The starting design is an antibody Fv set against a ribosomal L7Ae/L30e/S12e/Gadd45 family protein from Eubacteriales. All structures and binding outcomes described here are computed, and none comes from an experiment.

Target sequence: MDNRLLSLLGIARRAGKLCLGSDAVQETALKGGCPLILFASDLSPRTARTVLAAAAKGNVETATLRENMDEIGCAIGKRTGVIAVNDKGFAKKLLALNAED

Starting design: VH: DVQLQESGPSLVKPSQTLSLTCSVTGDSISRHSWSWIRKFPGNRLEYMGFVRPDGSAYYNPSLKSRISITRDTSKNQYYLDLNSVTTEDTATYYCANRNLDYWGQGTLVTVSA VL: DIVLTQSPATLSVTPGNSVSLSCRASQSVSIFLHWYQQKSHESPRLLIKYAEIRESGIPSRFSGSGSGTDFTLSINSVETEDFGMYFCQQSYSSHHTFGGGTKLEIK

Co-folded model of the target and the binder:
Amino acid sequence: MDNRLLSLLGIARRAGKLCLGSDAVQETALKGGCPLILFASDLSPRTARTVLAAAAKGNVETATLRENMDEIGCAIGKRTGVIAVNDKGFAKKLLALNAED
Amino acid sequence: DVQLQESGPSLVKPSQTLSLTCSVTGDSISRHSWSWIRKFPGNRLEYMGFVRPDGSAYYNPSLKSRISITRDTSKNQYYLDLNSVTTEDTATYYCANRNLDYWGQGTLVTVSA
Amino acid sequence: DIVLTQSPATLSVTPGNSVSLSCRASQSVSIFLHWYQQKSHESPRLLIKYAEIRESGIPSRFSGSGSGTDFTLSINSVETEDFGMYFCQQSYSSHHTFGGGTKLEIK
Repeated sequence: MDNRLLSLLGIARRAGKLCLGSDAVQETALKGGCPLILFASDLSPRTARTVLAAAAKGNVETATLRENMDEIGCAIGKRTGVIAVNDKGFAKKLLALNAED
Repeated sequence: DVQLQESGPSLVKPSQTLSLTCSVTGDSISRHSWSWIRKFPGNRLEYMGFVRPDGSAYYNPSLKSRISITRDTSKNQYYLDLNSVTTEDTATYYCANRNLDYWGQGTLVTVSA
Repeated sequence: DIVLTQSPATLSVTPGNSVSLSCRASQSVSIFLHWYQQKSHESPRLLIKYAEIRESGIPSRFSGSGSGTDFTLSINSVETEDFGMYFCQQSYSSHHTFGGGTKLEIK
């Protein structure tokens, strides 16, 4: 099962370009410091709304992945529902891959 | 408070380019993403696309070959260009921020020979 | 495209009564469903974001519910200023789409 998005996410993780977890991502978003926040498909509505509020204040784009927290965990080595992408190049490519459905 | 105002021609001939300007006051456009939306006769709304702070844009796939959204941060304005228009492009055009919580008043553009 | 189907197309109500407006999505949009009001000769006005969060300045008689594919806008004790068009809009995909609208009119 070849997943180009999850593969790229793994590369971004190894490049040190991801921030993981609700609290850390909210802090990054409020500083206006990242081009993209990604949500796992199974993220709880409550957590999603909390992060969306921070993203709005920081003017950060968000997107929801088709992949769940377990699939993300296998690709990047940590199970999480919320990811900030701290690099414009990775963000642009991840958005394009997510839109291919 | 943020205010948006559309300007441009109210009449455009078929096959020409529809060009509109959105003037933004009350905030700088450089830190935000900005959208264009249109409303056809019969109350159908269509999201056309947006431009990001870095100048890159997202376009509605149905318009992608004809649409350009650009900005000039020194004038605090952003723009819509829609090429090769037909009478089916007759609509009220709105500018708005990306999250669609601030809207301009709208401007009716009629495409007619 | 994600199609949003609003029903009913027209809803007639006497002021003081309560109503519910429906929006059904052709596929799940999670919580990424928003409600707008548009009165004659005005721009759309955001009422509810992310299915259930009321926008600042919107009266508490407006509420939203739902997730996934089925969403409801409720208006308790409709006031005369509430008559007009109501649209749902999804932002789940980059290709945002709107519902066809529900006209709320005086009975």

Residues are numbered sequentially along each chain, not by an antibody numbering scheme. The light chain covers a target helix, with light-chain I31 resting against target P45 and R49. Light-chain Y50 lies against target L52 and shares a backbone hydrogen bond with R49, while light-chain E52 and I53 also flank that arginine, E52 forming a salt bridge. Light-chain F32 spans target L52 and the strand residue F39, and light-chain Y92 meets target T64, also in a strand.

The heavy-chain contacts are more polar. Heavy-chain R52 and R98 form salt bridges with E61 in a target loop, and heavy-chain H32 hydrogen-bonds to target N59. Each variant is built on the best design so far, the current lead, and compared with it.

## Heavy-chain R52K

What heavy-chain R52K does is sharply reduce predicted binding. The original arginine, in CDR-H2, pairs with target E61, whereas the lysine variant cannot be placed reliably on the target. Both side chains are positive, so charge alone is evidently not enough. The flat, hydrogen-bonding end of arginine may meet the glutamate in a way that lysine cannot copy. The starting design remains the current lead.

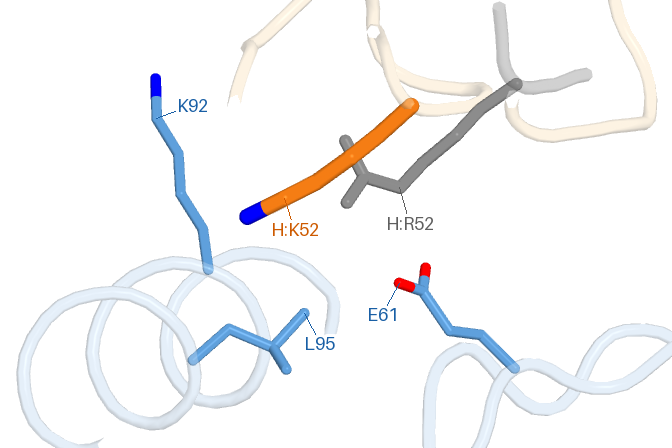
Heavy-chain R52K near target E61, K92 and L95, with the old side chain in gray, the new one in orange and target residues in blue. Each close-up shows one of several predicted models, with close polar atoms joined by dashes; the discussion ignores those that don't recur across predictions.

## Heavy-chain R52P + light-chain Y50W

Swap in heavy-chain R52P + light-chain Y50W and the Fv is predicted to be a weaker binder. Proline gives up the salt bridge to target E61 and only grazes target L95. Tryptophan, in CDR-L2, still covers target L52 but lacks the backbone hydrogen bond with R49.

The heavy chain also shifts its contacts: its S33, D54 and Y58 reach target E61, K92 and A99 respectively, while its H32 and R98 no longer nestle against target N59 and E61. The new contacts apparently do not repay the losses, and neither replacement is kept.

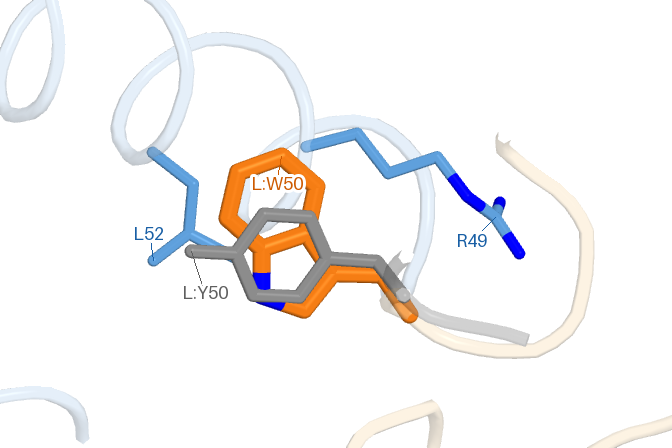
Light-chain Y50W beside target R49 and L52.

## Heavy-chain R31Y + D54Y

The heavy-chain R31Y + D54Y variant loses much of its predicted affinity. Beforehand, R31 in CDR-H1 only brushes target N59, and D54 in CDR-H2 only brushes target K88. Afterward, no dependable binding arrangement emerges. Such light contacts do not explain so large a loss, although two aromatic rings may be hard to accommodate at this polar edge. Both are discarded.

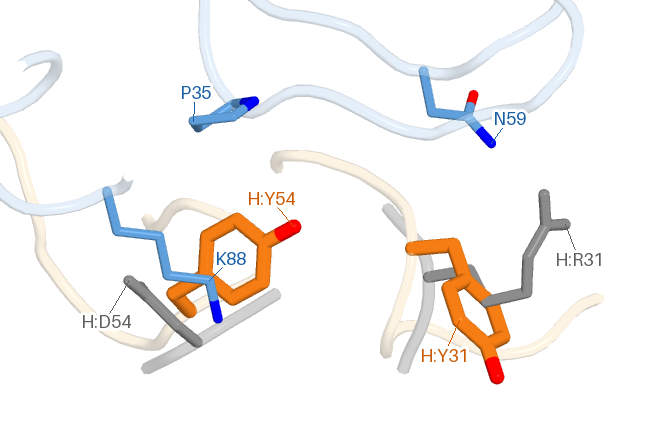
Heavy-chain R31Y + D54Y laid onto the earlier design's pose, with target P35, N59 and K88.

## Light-chain Y50Q + Y92Q

Light-chain Y50Q + Y92Q is predicted to hurt binding. The glutamines keep the tyrosines' partners: position 50 retains target L52 and the backbone hydrogen bond with R49, and position 92, in CDR-L3, retains target T64. Elsewhere, heavy-chain H32 loses its close fit against target N59. A flexible amide may cover these surfaces less well than a rigid ring, though the cost cannot be assigned to either position. The tyrosines stay.

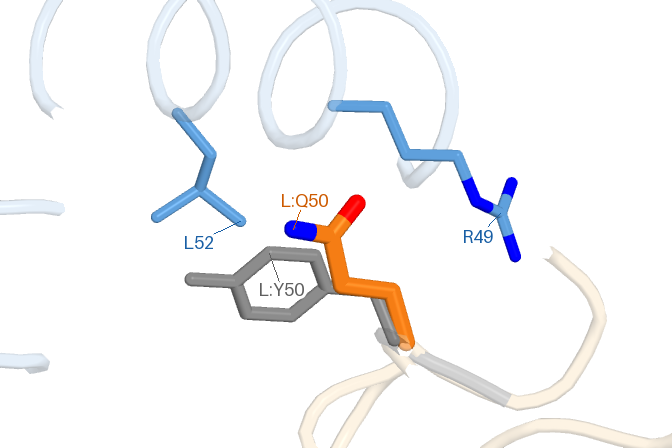
Light-chain Y50Q with target R49 and L52.

## Heavy-chain R98L + light-chain I53T

For the heavy-chain R98L + light-chain I53T variant, predicted affinity stays about level. Leucine in CDR-H3 abandons the salt bridge to target E61 and finds no lasting partner. Threonine in CDR-L2 only skims target R49, where isoleucine sat closely. Both contacts therefore seem dispensable here, perhaps because heavy-chain R52 is still available to E61. With no gain, the current lead stands.

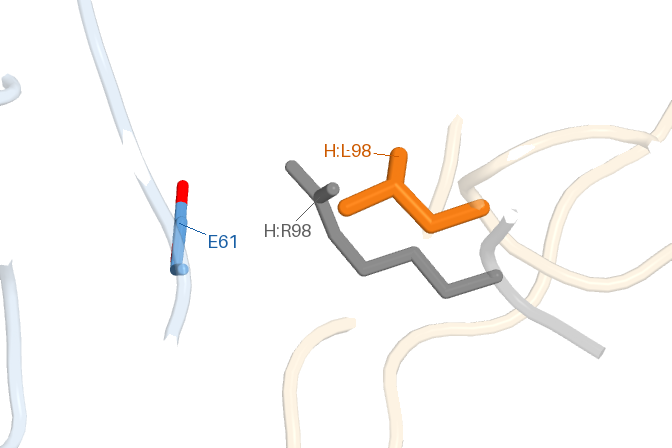
Heavy-chain R98L near target E61.

## Heavy-chain D54T + light-chain I53Y

One would expect the heavy-chain D54T + light-chain I53Y variant to bind far more weakly than the current lead. It removes an aspartate at the fringe of target K88 and puts a large ring in place of the isoleucine beside target R49. The resulting complex is too uncertain for its contacts to be read. Lost charge or added bulk could be responsible, and neither replacement is carried forward.

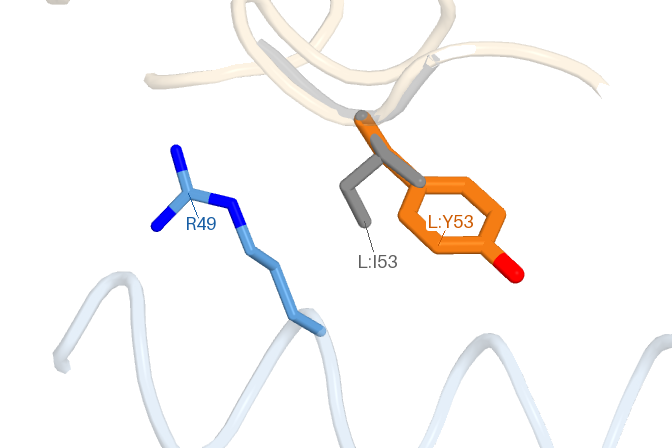
Light-chain I53Y next to target R49.

## Heavy-chain F50M + R52E

Heavy-chain F50M + R52E greatly reduces predicted binding. In the current lead, F50 makes only glancing contact with target E61, while R52 forms a salt bridge with it. The variant has no trustworthy bound position. Glutamate facing glutamate would turn attraction into repulsion, a plausible cause, although the methionine may contribute. The pair is set aside.

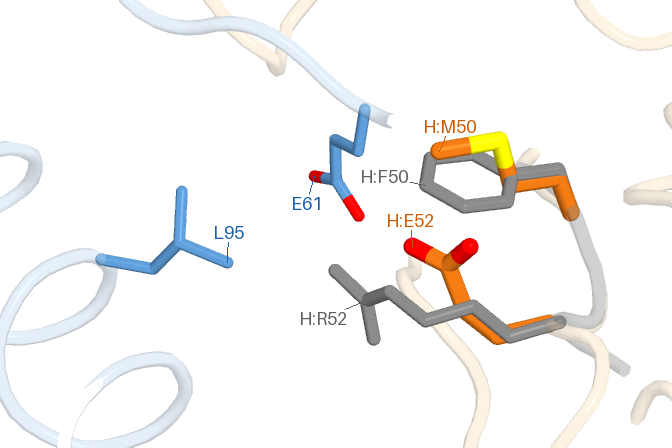
Heavy-chain F50M + R52E laid onto the earlier design's pose, with target E61 and L95.

## Light-chain I31T + I53F

With light-chain I31T + I53F swapped in, the Fv ends up a much weaker binder in the prediction. Both isoleucines originally touch target R49, and I31, in CDR-L1, also covers target P45. No convincing complex is found for the variant. Threonine offers less nonpolar surface to the helix, and phenylalanine may crowd the arginine. Both isoleucines are retained.

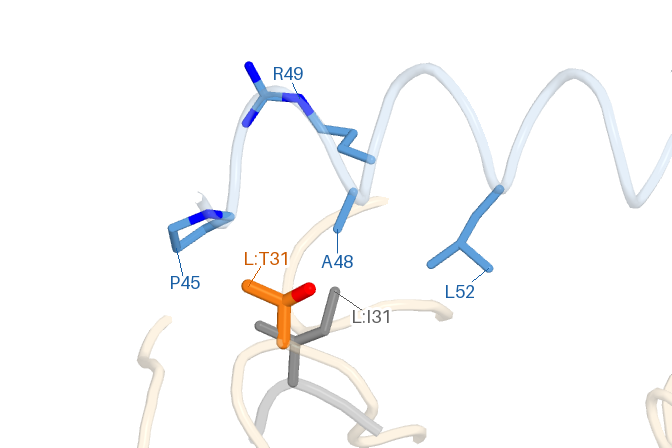
Light-chain I31T with target P45, A48, R49 and L52.

## Heavy-chain H32D + light-chain Y92F

The heavy-chain H32D + light-chain Y92F variant gains predicted affinity. Aspartate drops the histidine's hydrogen bond to target N59 and makes no persistent contact of its own. Phenylalanine keeps target T64 and also settles against target S41. Removing the tyrosine hydroxyl may let the ring sit more snugly, but the two replacements are not tested separately. Both enter the new current lead.

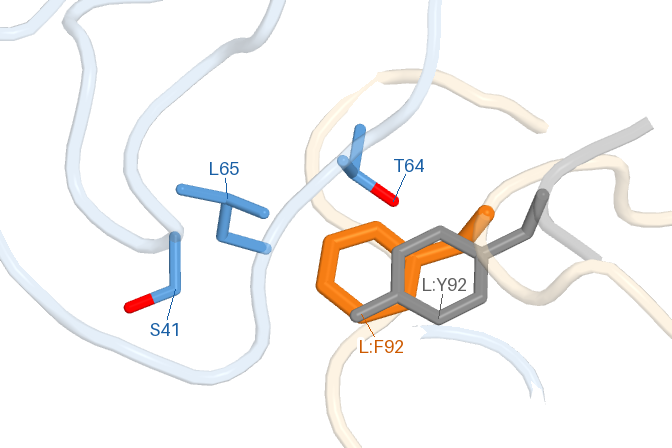
Light-chain Y92F among target S41, T64 and L65.

## Light-chain F32M + I53F

Light-chain F32M + I53F is predicted to hurt binding badly. Methionine still meets target F39 and L52, and the new phenylalanine still meets target R49. However, light-chain Y50 loses its backbone hydrogen bond with R49, suggesting a disturbed fit along the helix. This is another heavy loss with a ring at light-chain position 53, though always alongside a second replacement. The current lead is unchanged.

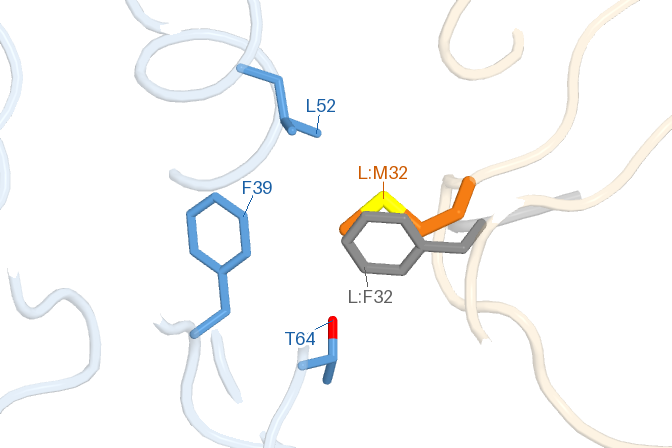
Light-chain F32M with target F39, L52 and T64.

## Light-chain S93R

For the light-chain S93R variant, predicted affinity rises. The serine, in CDR-L3, has no regular target partner. Arginine reaches the backbone of target T64 with a hydrogen bond and lies along target R66, while light-chain I53 eases away from target R49.

Bringing two arginines together carries an electrostatic cost, but their flat ends can stack, and the new contacts appear to outweigh the repulsion. As the only replacement, S93R earns the credit and joins the current lead.

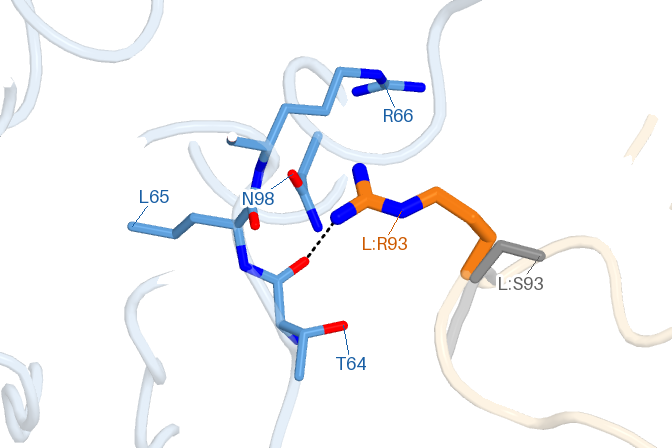
Light-chain S93R with target T64, L65, R66 and N98.

## Light-chain I31F + E52I

The light-chain I31F + E52I variant would be expected to bind much more weakly than the current lead. Phenylalanine extends the isoleucine's coverage of target P45 and R49 to A48 and L52. The new isoleucine at position 52 stays against target R49 but cannot form the salt bridge. Light-chain I53 returns to R49, and heavy-chain R98 gains a hydrogen bond to the backbone of target V60. Broader contact evidently need not mean a better fit, and both replacements are dropped.

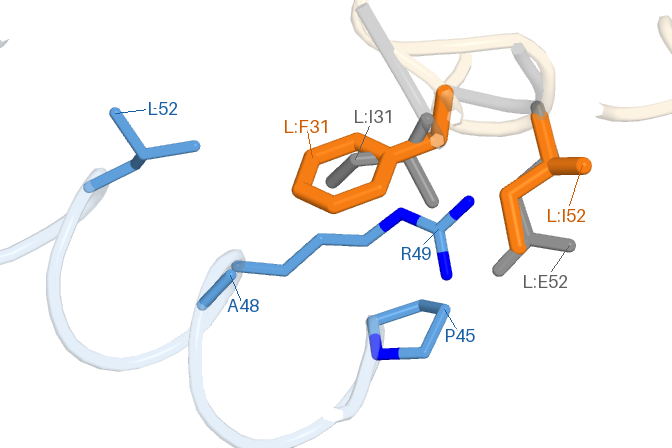
Light-chain I31F + E52I along target P45, A48, R49 and L52.

## Light-chain R93V

The effect of light-chain R93V is a large reduction in predicted binding. Valine loses both the hydrogen bond to the target T64 backbone and the contact with target R66, and the return of light-chain I53 to target R49 does not compensate. Like serine, valine is probably too short to span the gap. Arginine stays.

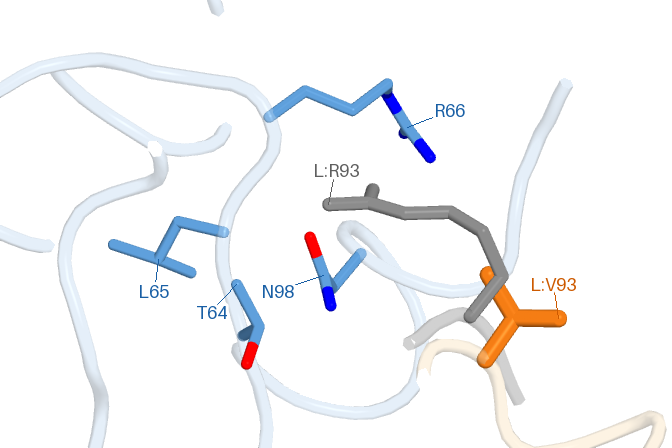
Light-chain R93V with target T64, L65, R66 and N98.

## Heavy-chain R31G + light-chain S30D

Swap in heavy-chain R31G + light-chain S30D and the modelled binder ends up far weaker. Glycine preserves the backbone hydrogen bond that R31 makes with target N59 in the current lead. Aspartate, in CDR-L1, grazes target L43 as serine did, and now P45 too. These contacts do not account for the loss; a looser loop or a charge near nonpolar residues might. Neither replacement is adopted.

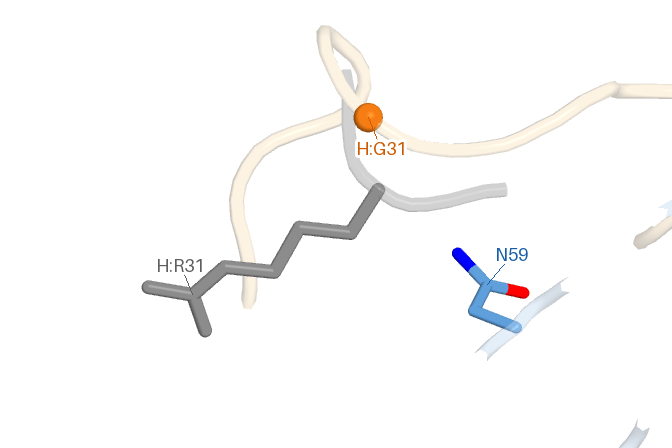
Heavy-chain R31G near target N59.

## Heavy-chain P53L + light-chain E52I

The heavy-chain P53L + light-chain E52I variant roughly keeps its predicted affinity. Leucine in CDR-H2 just reaches target N59, where proline had no stable contact. Isoleucine again lies against target R49 without a salt bridge. That bridge thus appears expendable, which points to light-chain I31F as the likelier cause of the earlier loss with E52I, without proving it. The current lead holds.

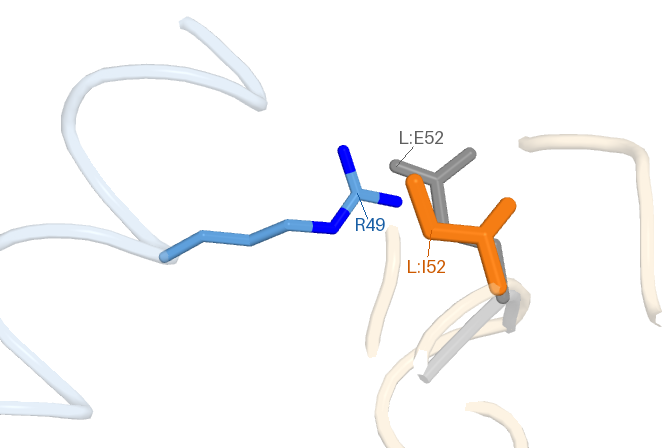
Light-chain E52I beside target R49.

## Heavy-chain R52H + light-chain I53K

Heavy-chain R52H + light-chain I53K is predicted to help binding. Histidine exchanges the salt bridge to target E61 for a hydrogen bond. Lysine gives up the isoleucine's faint contact with target R49, and light-chain S94 comes to rest against target A99.

Histidine and arginine both offer a flat, nitrogen-bearing hydrogen-bond donor, which lysine, proline and glutamate lack. That may be what suits heavy-chain position 52, though the gain belongs to the pair. Both replacements are kept.

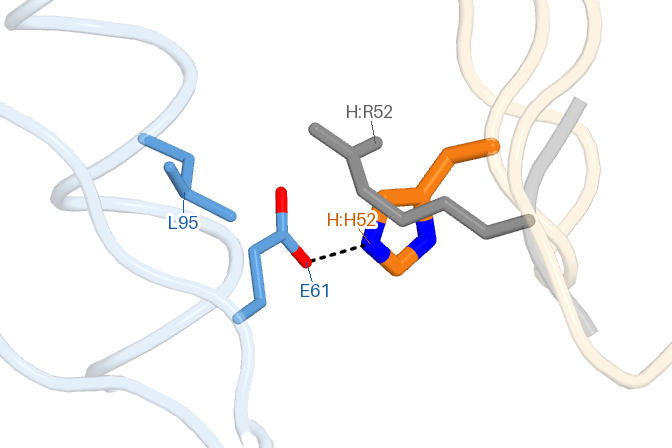
Heavy-chain R52H with target E61 and L95.

## The resulting design

The best design overall carries heavy-chain H32D + R52H and light-chain I53K + Y92F + S93R. It is predicted to bind far better than the start, with a confidently modelled interface.

Final design: VH: DVQLQESGPSLVKPSQTLSLTCSVTGDSISRDSWSWIRKFPGNRLEYMGFVHPDGSAYYNPSLKSRISITRDTSKNQYYLDLNSVTTEDTATYYCANRNLDYWGQGTLVTVSA VL: DIVLTQSPATLSVTPGNSVSLSCRASQSVSIFLHWYQQKSHESPRLLIKYAEKRESGIPSRFSGSGSGTDFTLSINSVETEDFGMYFCQQSFRSHHTFGGGTKLEIK

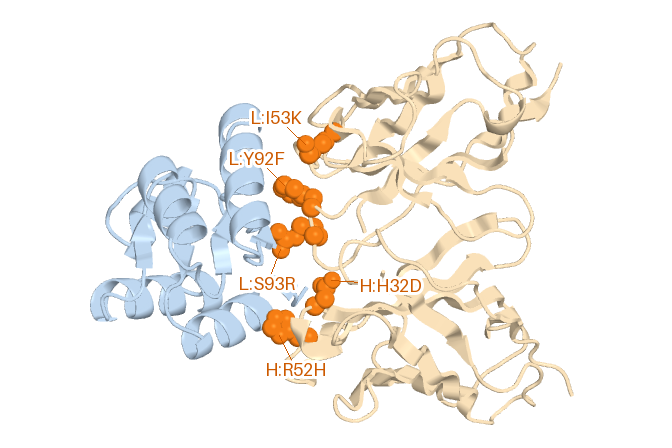
The whole final complex, with the target in pale blue, the binder in pale orange and the side chains that differ from the start as orange spheres.

## What the target asks of a binder

Around target F39, P45, A48, R49 and L52, the predictions favor retaining light-chain I31 and the aromatic F32 and Y50, along with the backbone hydrogen bond between Y50 and R49. Near target S41 and T64, they favor a ring at light-chain position 92, with phenylalanine in the best design. The clearest preference is for a long hydrogen-bond donor at light-chain position 93, where arginine lies along target R66 and, in the final complex, bonds to T64 and N98.

Opposite target E61, the predictions favor histidine or arginine at heavy-chain position 52. In the final complex, heavy-chain D54 also pairs with target K92, and heavy-chain Y58 and light-chain S94 meet target A99. The salt bridges from heavy-chain R98 and light-chain E52 persist but appear less essential.

The predictions disfavor lysine at heavy-chain position 52 and short side chains at light-chain position 93. On the weaker evidence of paired replacements, they also argue against proline or glutamate at heavy-chain position 52, replacing heavy-chain R31 or D54, and rings at light-chain positions 31 and 53.